# Fitting a minibinder to an Aspergillus Kre9/Knh1-like protein

A loop that mixes oily and charged side chains poses an awkward chemical problem. A binder has to cover the nonpolar surfaces without stranding the neighbouring charges away from water. The site considered here, on a Kre9/Knh1-like N-terminal domain-containing protein from Aspergillus, included just such a loop, with methionine, arginine, histidine, phenylalanine, glutamate and proline in a row. Its partner was a helical minibinder of 68 residues.

Target sequence: MRFTLACLAALASSAAAYMVNAPMTGDQVPIQAGTIITWSAVDTDQPTFDLWLVNMRHFEPYARQIGQGINRDAQTYRVQGVSGVPPNTGYQFNFVRHGADANEAKERPLAQSGDFTVYGEGTV

Starting binder sequence: SVENEPNWPELRERAEAAMREARESGAPGAILELQRKLMAVYQEATPAQRDVLRKMYEDFIEDYRAAQ

Predicted starting complex, target first:
């Protein structure tokens, strides 16, 4: 006897999501010099994601893809060499499905970091 | 001041209407739609009017996210 399962809703409800562990809300992030993103995930999360820097707190809103195809299982990623980011509060790193456009990256991330500040870097 | 500029009442009402629509909608794309409408207003605004629009948006977003 073959049993056709109506368990698809249960499988969807059991899916854990990415959780961004750093940066945390209130962190001061040297985005040009470099910072490290850390996260946790489970085996049912998408195996890769794209990384976006967003700021939805201020007008004009900011959204920029800064990485793509990042491996879920690496659990860390170094962001470096990101220039031209206006200093402000309210920035987040958004994890999105691979291939998402800017609208999806802003509205439907898989996970978000805390709200962090990008400060004006006195870099040499 | 912006209060004396002839186009400000219209621009302000368009911005406030867009904000009301976003709050009443609550749909996943509501903030994106607000941003599109505000960009149109912003492009018609003077520098001083843009400063006011930025503050209006920041206040709206803070209230909107607190209500979610």
């Amino acid at each position: 006897m073959r049993f056709t399962l109506a368990c698809l809703a249960a499988l969807a409800s059991s899916a854990a999501a990415y959780m961004v562990n750093a940066p945390m809300t209130g962190d001061q992030v040297p985005i040009q010099a470099g910072t490290i993103i850390t996260w946790s995930a489970v085996d049912t999360d998408q195996p890769t994601f794209d990384l976006w820097l967003v700021n939805m707190r201020h007008f004009e809103p900011y959204a920029r893809q800064i990485g793509q195809g990042i491996n879920r299982d690496a659990q860390t990623y170094r962001v470096q060499g990101v220039s031209g980011v206006p200093p402000n509060t309210g920035y987040q790193f958004n994890f999105v499905r691979h291939g998402a456009d800017a609208n999806e990256a802003k509205e439907r991330p898989l996970a978000q970091s805390g709200d962090f500040t990008v400060y004006g870097e006195g870099t040499v | 001041s912006v209060e004396n500029e002839p186009n400000w009442p219209e621009l302000r009402e368009r911005a406030e209407a867009a904000m009301r629509e976003a709050r009443e909608s609550g749909a996943p794309g509501a903030i994106l739609e607000l941003q599109r409408k505000l960009m149109a207003v912003y492009q018609e605004a003077t520098p001083a009017q843009r400063d006011v629009l930025r503050k209006m948006y920041e206040d709206f977003i803070e209230d909107y996210r607190a209500a979610q």

All structures and changes in binding described here were computed, not measured.

In the starting model, the binder's second and third helices met the target loop running from M56 to P61. On helix 2, Q35, L38, M39 and Y42 lay along the target's F59, E60 and P61, while L32 reached a target helix at N103, K106 and E107. On helix 3, R54, Y57, E58, I61 and R65 faced the target stretch from M56 to F59. Each variant made one replacement in the running best and was compared with it, beginning with the starting design.

1. M39→R put a positive charge on binder helix 2, where methionine had rested against the target's F59 and E60. Predicted affinity fell, and the replacement was dropped. The variant could not be placed on the target with confidence, so its contacts were unknown. In the starting design, methionine's packing may have helped to steady the binder on the loop.

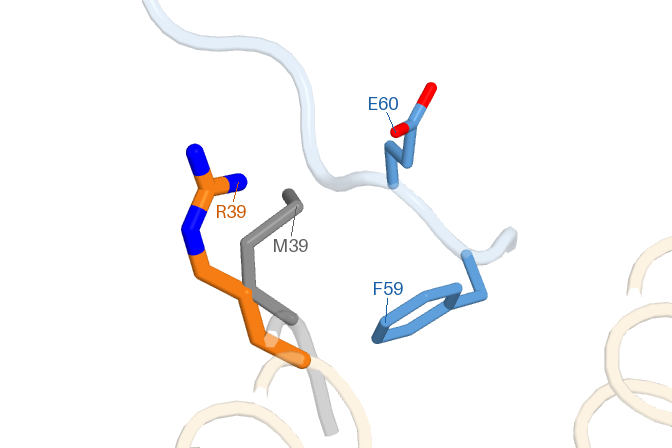
The binder's M39→R replacement near target F59 and E60, with the old side chain in gray, the new one in orange and target residues in blue. The close-ups each come from a single predicted structure, whose polar contacts are dashed; the text goes by what most predictions agree on, which may be fewer bonds.

2. Q35→F exchanged a polar glutamine on helix 2, which touched the target's P61, for an aromatic ring. Computed binding went down sharply, and no reliable arrangement of the complex emerged. Aromatic rings often stack well on proline, but this one may have been too bulky and rigid for the space beside the loop.

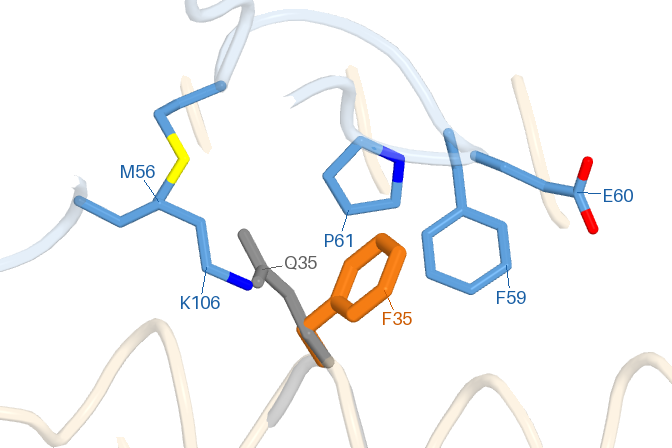
Q35→F laid onto the earlier design's pose, with target M56, F59, E60, P61 and K106.

3. M39→H returned to the binder methionine lying against target F59 and E60, this time with a compact polar ring. The replacement was predicted to be harmful. The binder's position became uncertain, perhaps because histidine could not reproduce the pliable, nonpolar contact that methionine supplied in this design.

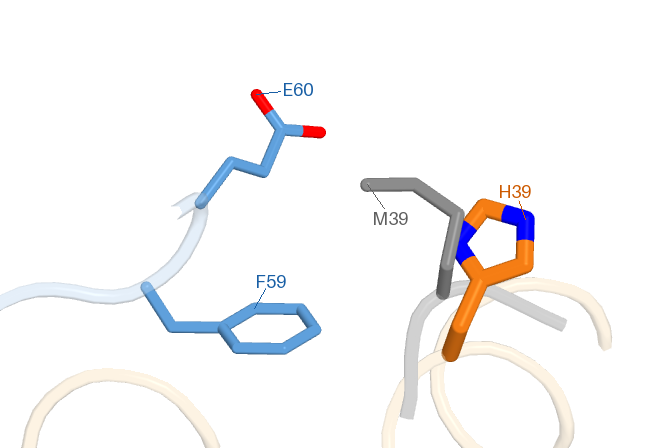
M39→H beside target F59 and E60.

4. Y57→L removed a tyrosine from binder helix 3 that hydrogen-bonded to the backbone of target M56 and nestled against R57, H58 and F59. Predicted affinity fell steeply. There was no trustworthy model of the new contacts, but leucine has neither a ring nor a hydroxyl, and losing either could have loosened the hold on the loop.

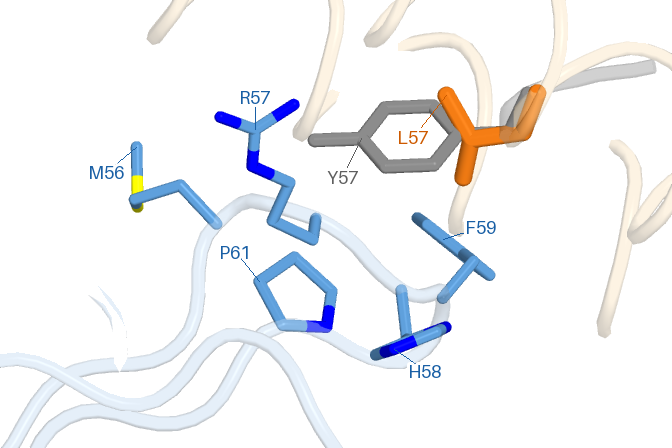
Y57→L superimposed on the earlier design's pose, with target M56, R57, H58, F59 and P61.

5. Y57→F made a finer change to the same binder tyrosine, keeping the ring that met target R57, H58 and F59 and deleting only the hydroxyl that bonded to the M56 backbone. This too was predicted to be very harmful, and the binding geometry was left unresolved. Since the ring alone did not suffice, the backbone hydrogen bond was probably a major part of what tyrosine contributed.

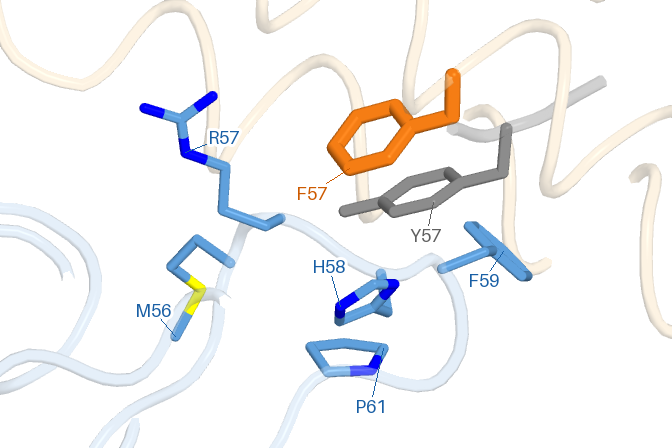
Y57→F among target M56, R57, H58, F59 and P61.

6. E58→Y placed a large aromatic side chain on helix 3, where glutamate had both touched and hydrogen-bonded to the target's H58. Computed binding went far down, with no convincing fit to inspect. Tyrosine can form hydrogen bonds, but its neutral hydroxyl sits farther out and was probably a poor substitute for the carboxylate.

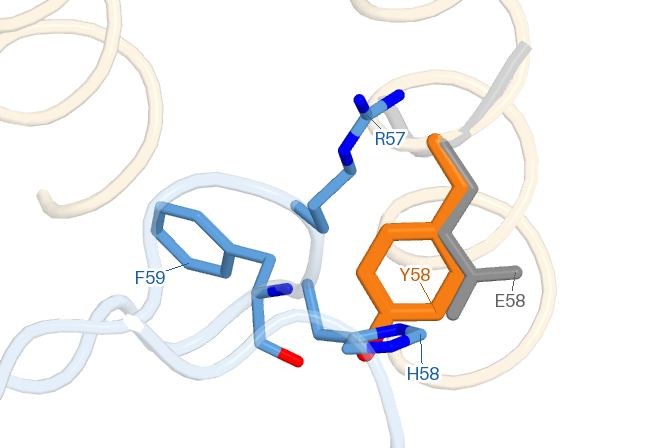
E58→Y laid onto the earlier design's pose, near target R57, H58 and F59.

7. E58→Q kept the size and shape of the binder glutamate that bonded to target H58 while turning its acid into a neutral amide. Predicted affinity again fell heavily. The complex was too uncertain to read contacts from, but so conservative a change suggested that the negative charge, or the carboxylate's strength as a hydrogen-bond acceptor, mattered here.

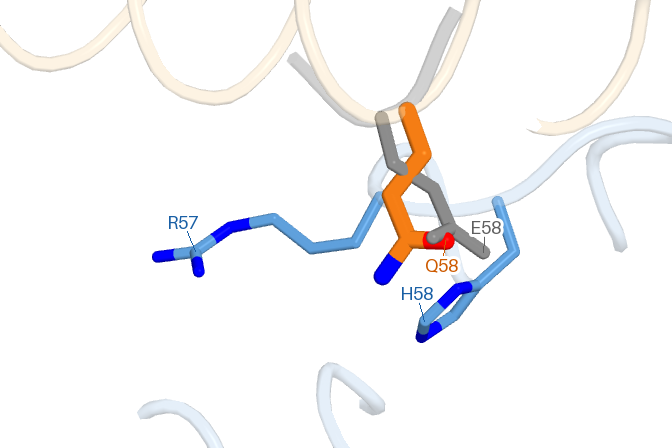
E58→Q next to target R57 and H58.

8. M39→I kept binder position 39 nonpolar but changed the shape presented to target F59 and E60. The replacement was predicted to be strongly harmful, and the model did not settle on a bound position. Isoleucine branches close to the backbone and is shorter than methionine, so it may have lacked the reach. Hydrophobic character alone did not appear to be enough.

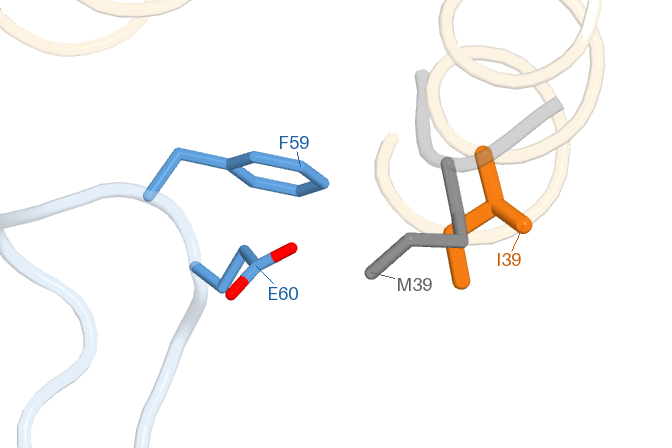
M39→I with target F59 and E60.

9. Q35→Y replaced the binder glutamine beside target P61 with a ring carrying a polar tip. Computed binding went down, though less severely than with phenylalanine. No dependable contacts could be assigned. Together, the two aromatic variants hinted that a large ring was hard to accommodate here, with or without a hydroxyl.

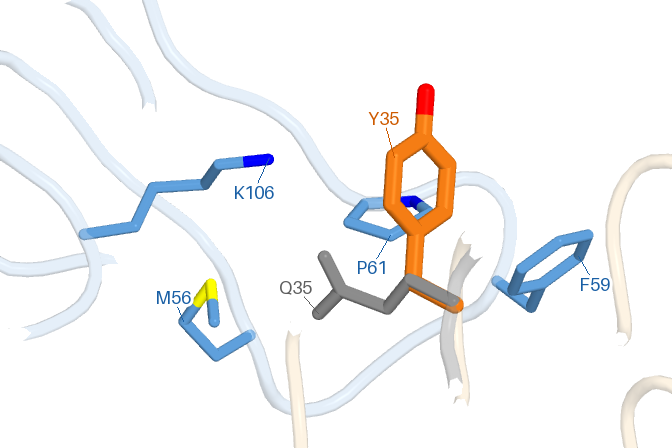
Q35→Y overlaid on the earlier design's pose, with target M56, F59, P61 and K106.

10. Y42→V substituted a small branched side chain for the helix 2 tyrosine that leaned on target F59 and E60. Predicted affinity fell, and the variant's placement was doubtful. A plausible reading was that valine was too short to span the distance to F59, leaving part of that ring uncovered.

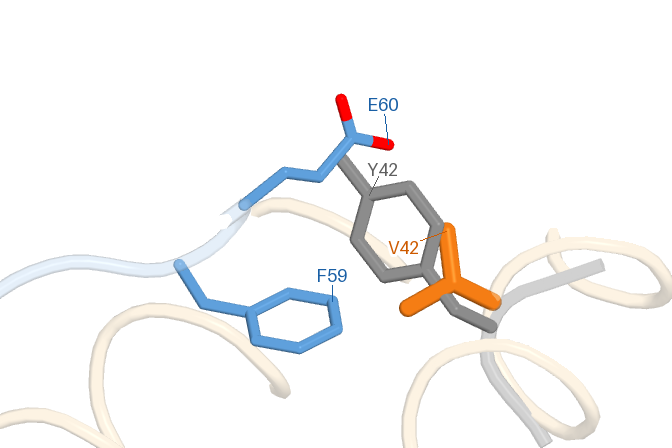
Y42→V near target F59 and E60.

11. E58→R reversed the charge of the binder residue that hydrogen-bonded to target H58. The change was predicted to be harmful, so the starting design remained the running best. No clear bound structure was available, although the loss of the carboxylate was a likely cause shared by all three replacements of E58. The contacts did not explain why reversing the charge cost less than neutralizing it.

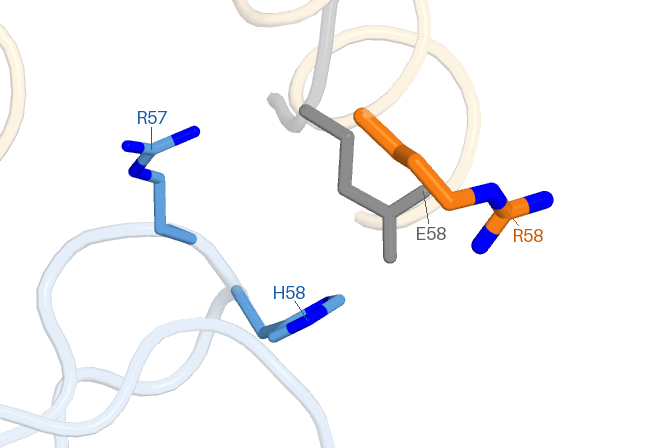
E58→R alongside target R57 and H58.

12. Q35→V put a short, nonpolar side chain in place of the helix 2 glutamine touching target P61. Computed binding went up, and this variant became the running best. Valine kept the contact with P61, and in the updated design it also lay against target F59. A compact hydrocarbon probably suited these nonpolar rings, covering them without burying a polar amide or crowding the loop.

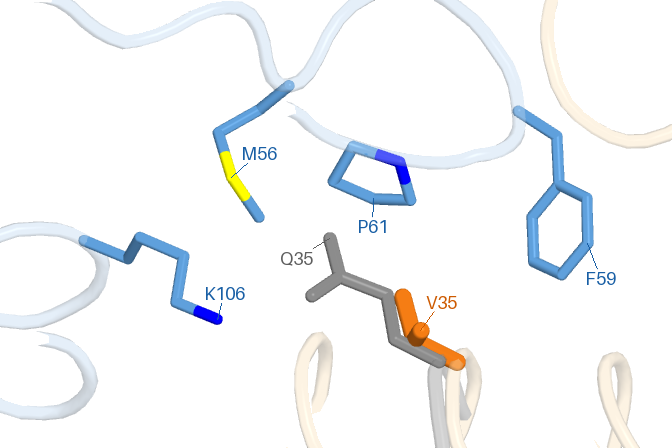
Q35→V with target M56, F59, P61 and K106.

13. R36→K exchanged one positive side chain for another at a helix 2 position that had no consistent contact with the target. The replacement was predicted to be harmless, with computed binding about level, and the running best kept R36. Lysine found no lasting partner either, which likely explained why the choice made little difference.

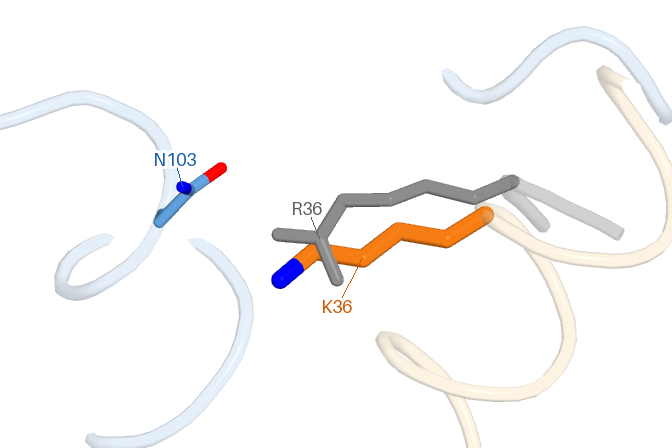
R36→K with target N103.

14. Y42→M introduced a flexible, unbranched side chain for the binder tyrosine, which in the running best touched only target F59. Predicted affinity rose, and M42 was carried forward along with V35. Methionine kept the same partner, so the contacts alone did not account for the gain. It may have been long enough to reach F59, unlike valine in the earlier design, and better able than tyrosine to mould itself to the ring.

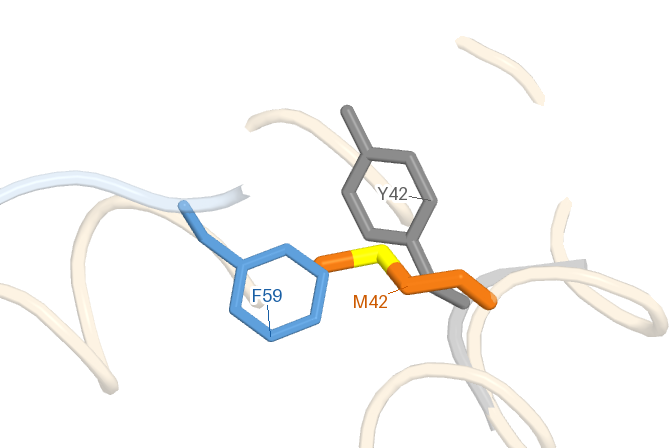
Y42→M beside target F59.

15. V35→R replaced the binder valine lying against target F59 and P61 with a long, charged side chain. Computed binding went down a long way, and valine stayed. Arginine touched target M56, F59 and P61 and even hydrogen-bonded to the F59 backbone, but elsewhere the binder's L32 lost its contact with target N103. Making room for a large residue may have shifted the binder, in keeping with the aromatic variants at this position. Extra local contacts did not guarantee a better interface overall.

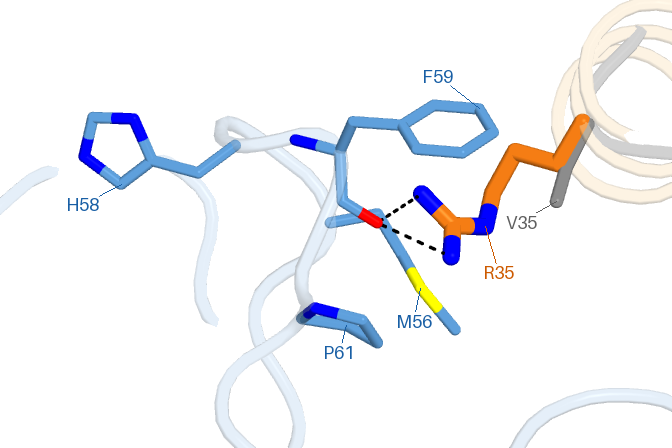
V35→R with the old binder laid onto the new pose, showing target M56, H58, F59 and P61.

16. M39→R repeated the first replacement, now in a binder carrying V35 and M42, where M39 still rested on target F59 and E60. This time it was predicted to be helpful, and the variant became the running best. Arginine gave up methionine's packing and formed a salt bridge with E60. With V35 and M42 covering F59, position 39 may have been free to pair with the charge next door, although no variant showed which of those earlier replacements made the difference.

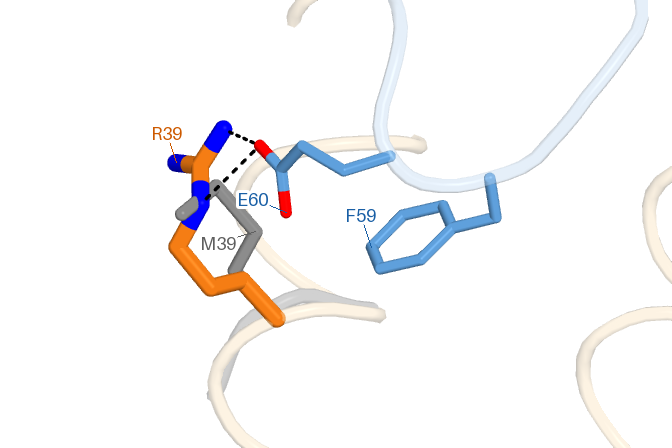
M39→R near target F59 and E60.

The best design overall combined Q35→V, Y42→M and M39→R, all on helix 2. Its predicted affinity was far above that of the starting design, and its interface was modelled with confidence.

Final binder sequence: SVENEPNWPELRERAEAAMREARESGAPGAILELVRKLRAVMQEATPAQRDVLRKMYEDFIEDYRAAQ

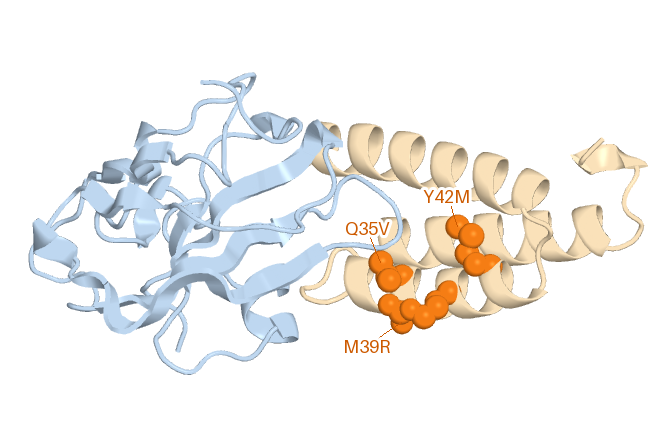
The whole final complex, with the target in pale blue, the binder in pale orange and the side chains that differ from the start as orange spheres.

In the end, the predictions favored a binder that answered each part of the loop with matching chemistry. Around the target's F59 and P61, that meant nonpolar side chains of suitable length: a small valine at binder position 35 and a flexible methionine at 42, alongside the unchanged L38. With those in place, they favored arginine at 39 to pair with target E60. On helix 3, they favored keeping tyrosine at 57 for its hydrogen bond to the target's M56 backbone, and glutamate at 58 for its bond to target H58.

Other binder residues completed the modelled interface: I31 against target M56, L32 against the target helix, and I61 against target R57. The binder's R65 formed a salt bridge with target D115 while sitting close to the like charge of R57. These positions were never varied, so their preferences remained open.

The predictions argued against aromatic rings or arginine at binder position 35, histidine or isoleucine at 39, a side chain as short as valine at 42, and giving up either the Y57 hydroxyl or the E58 carboxylate. They also favored an order of assembly, with the nonpolar packing around target F59 established before any of it was traded for a salt bridge to E60.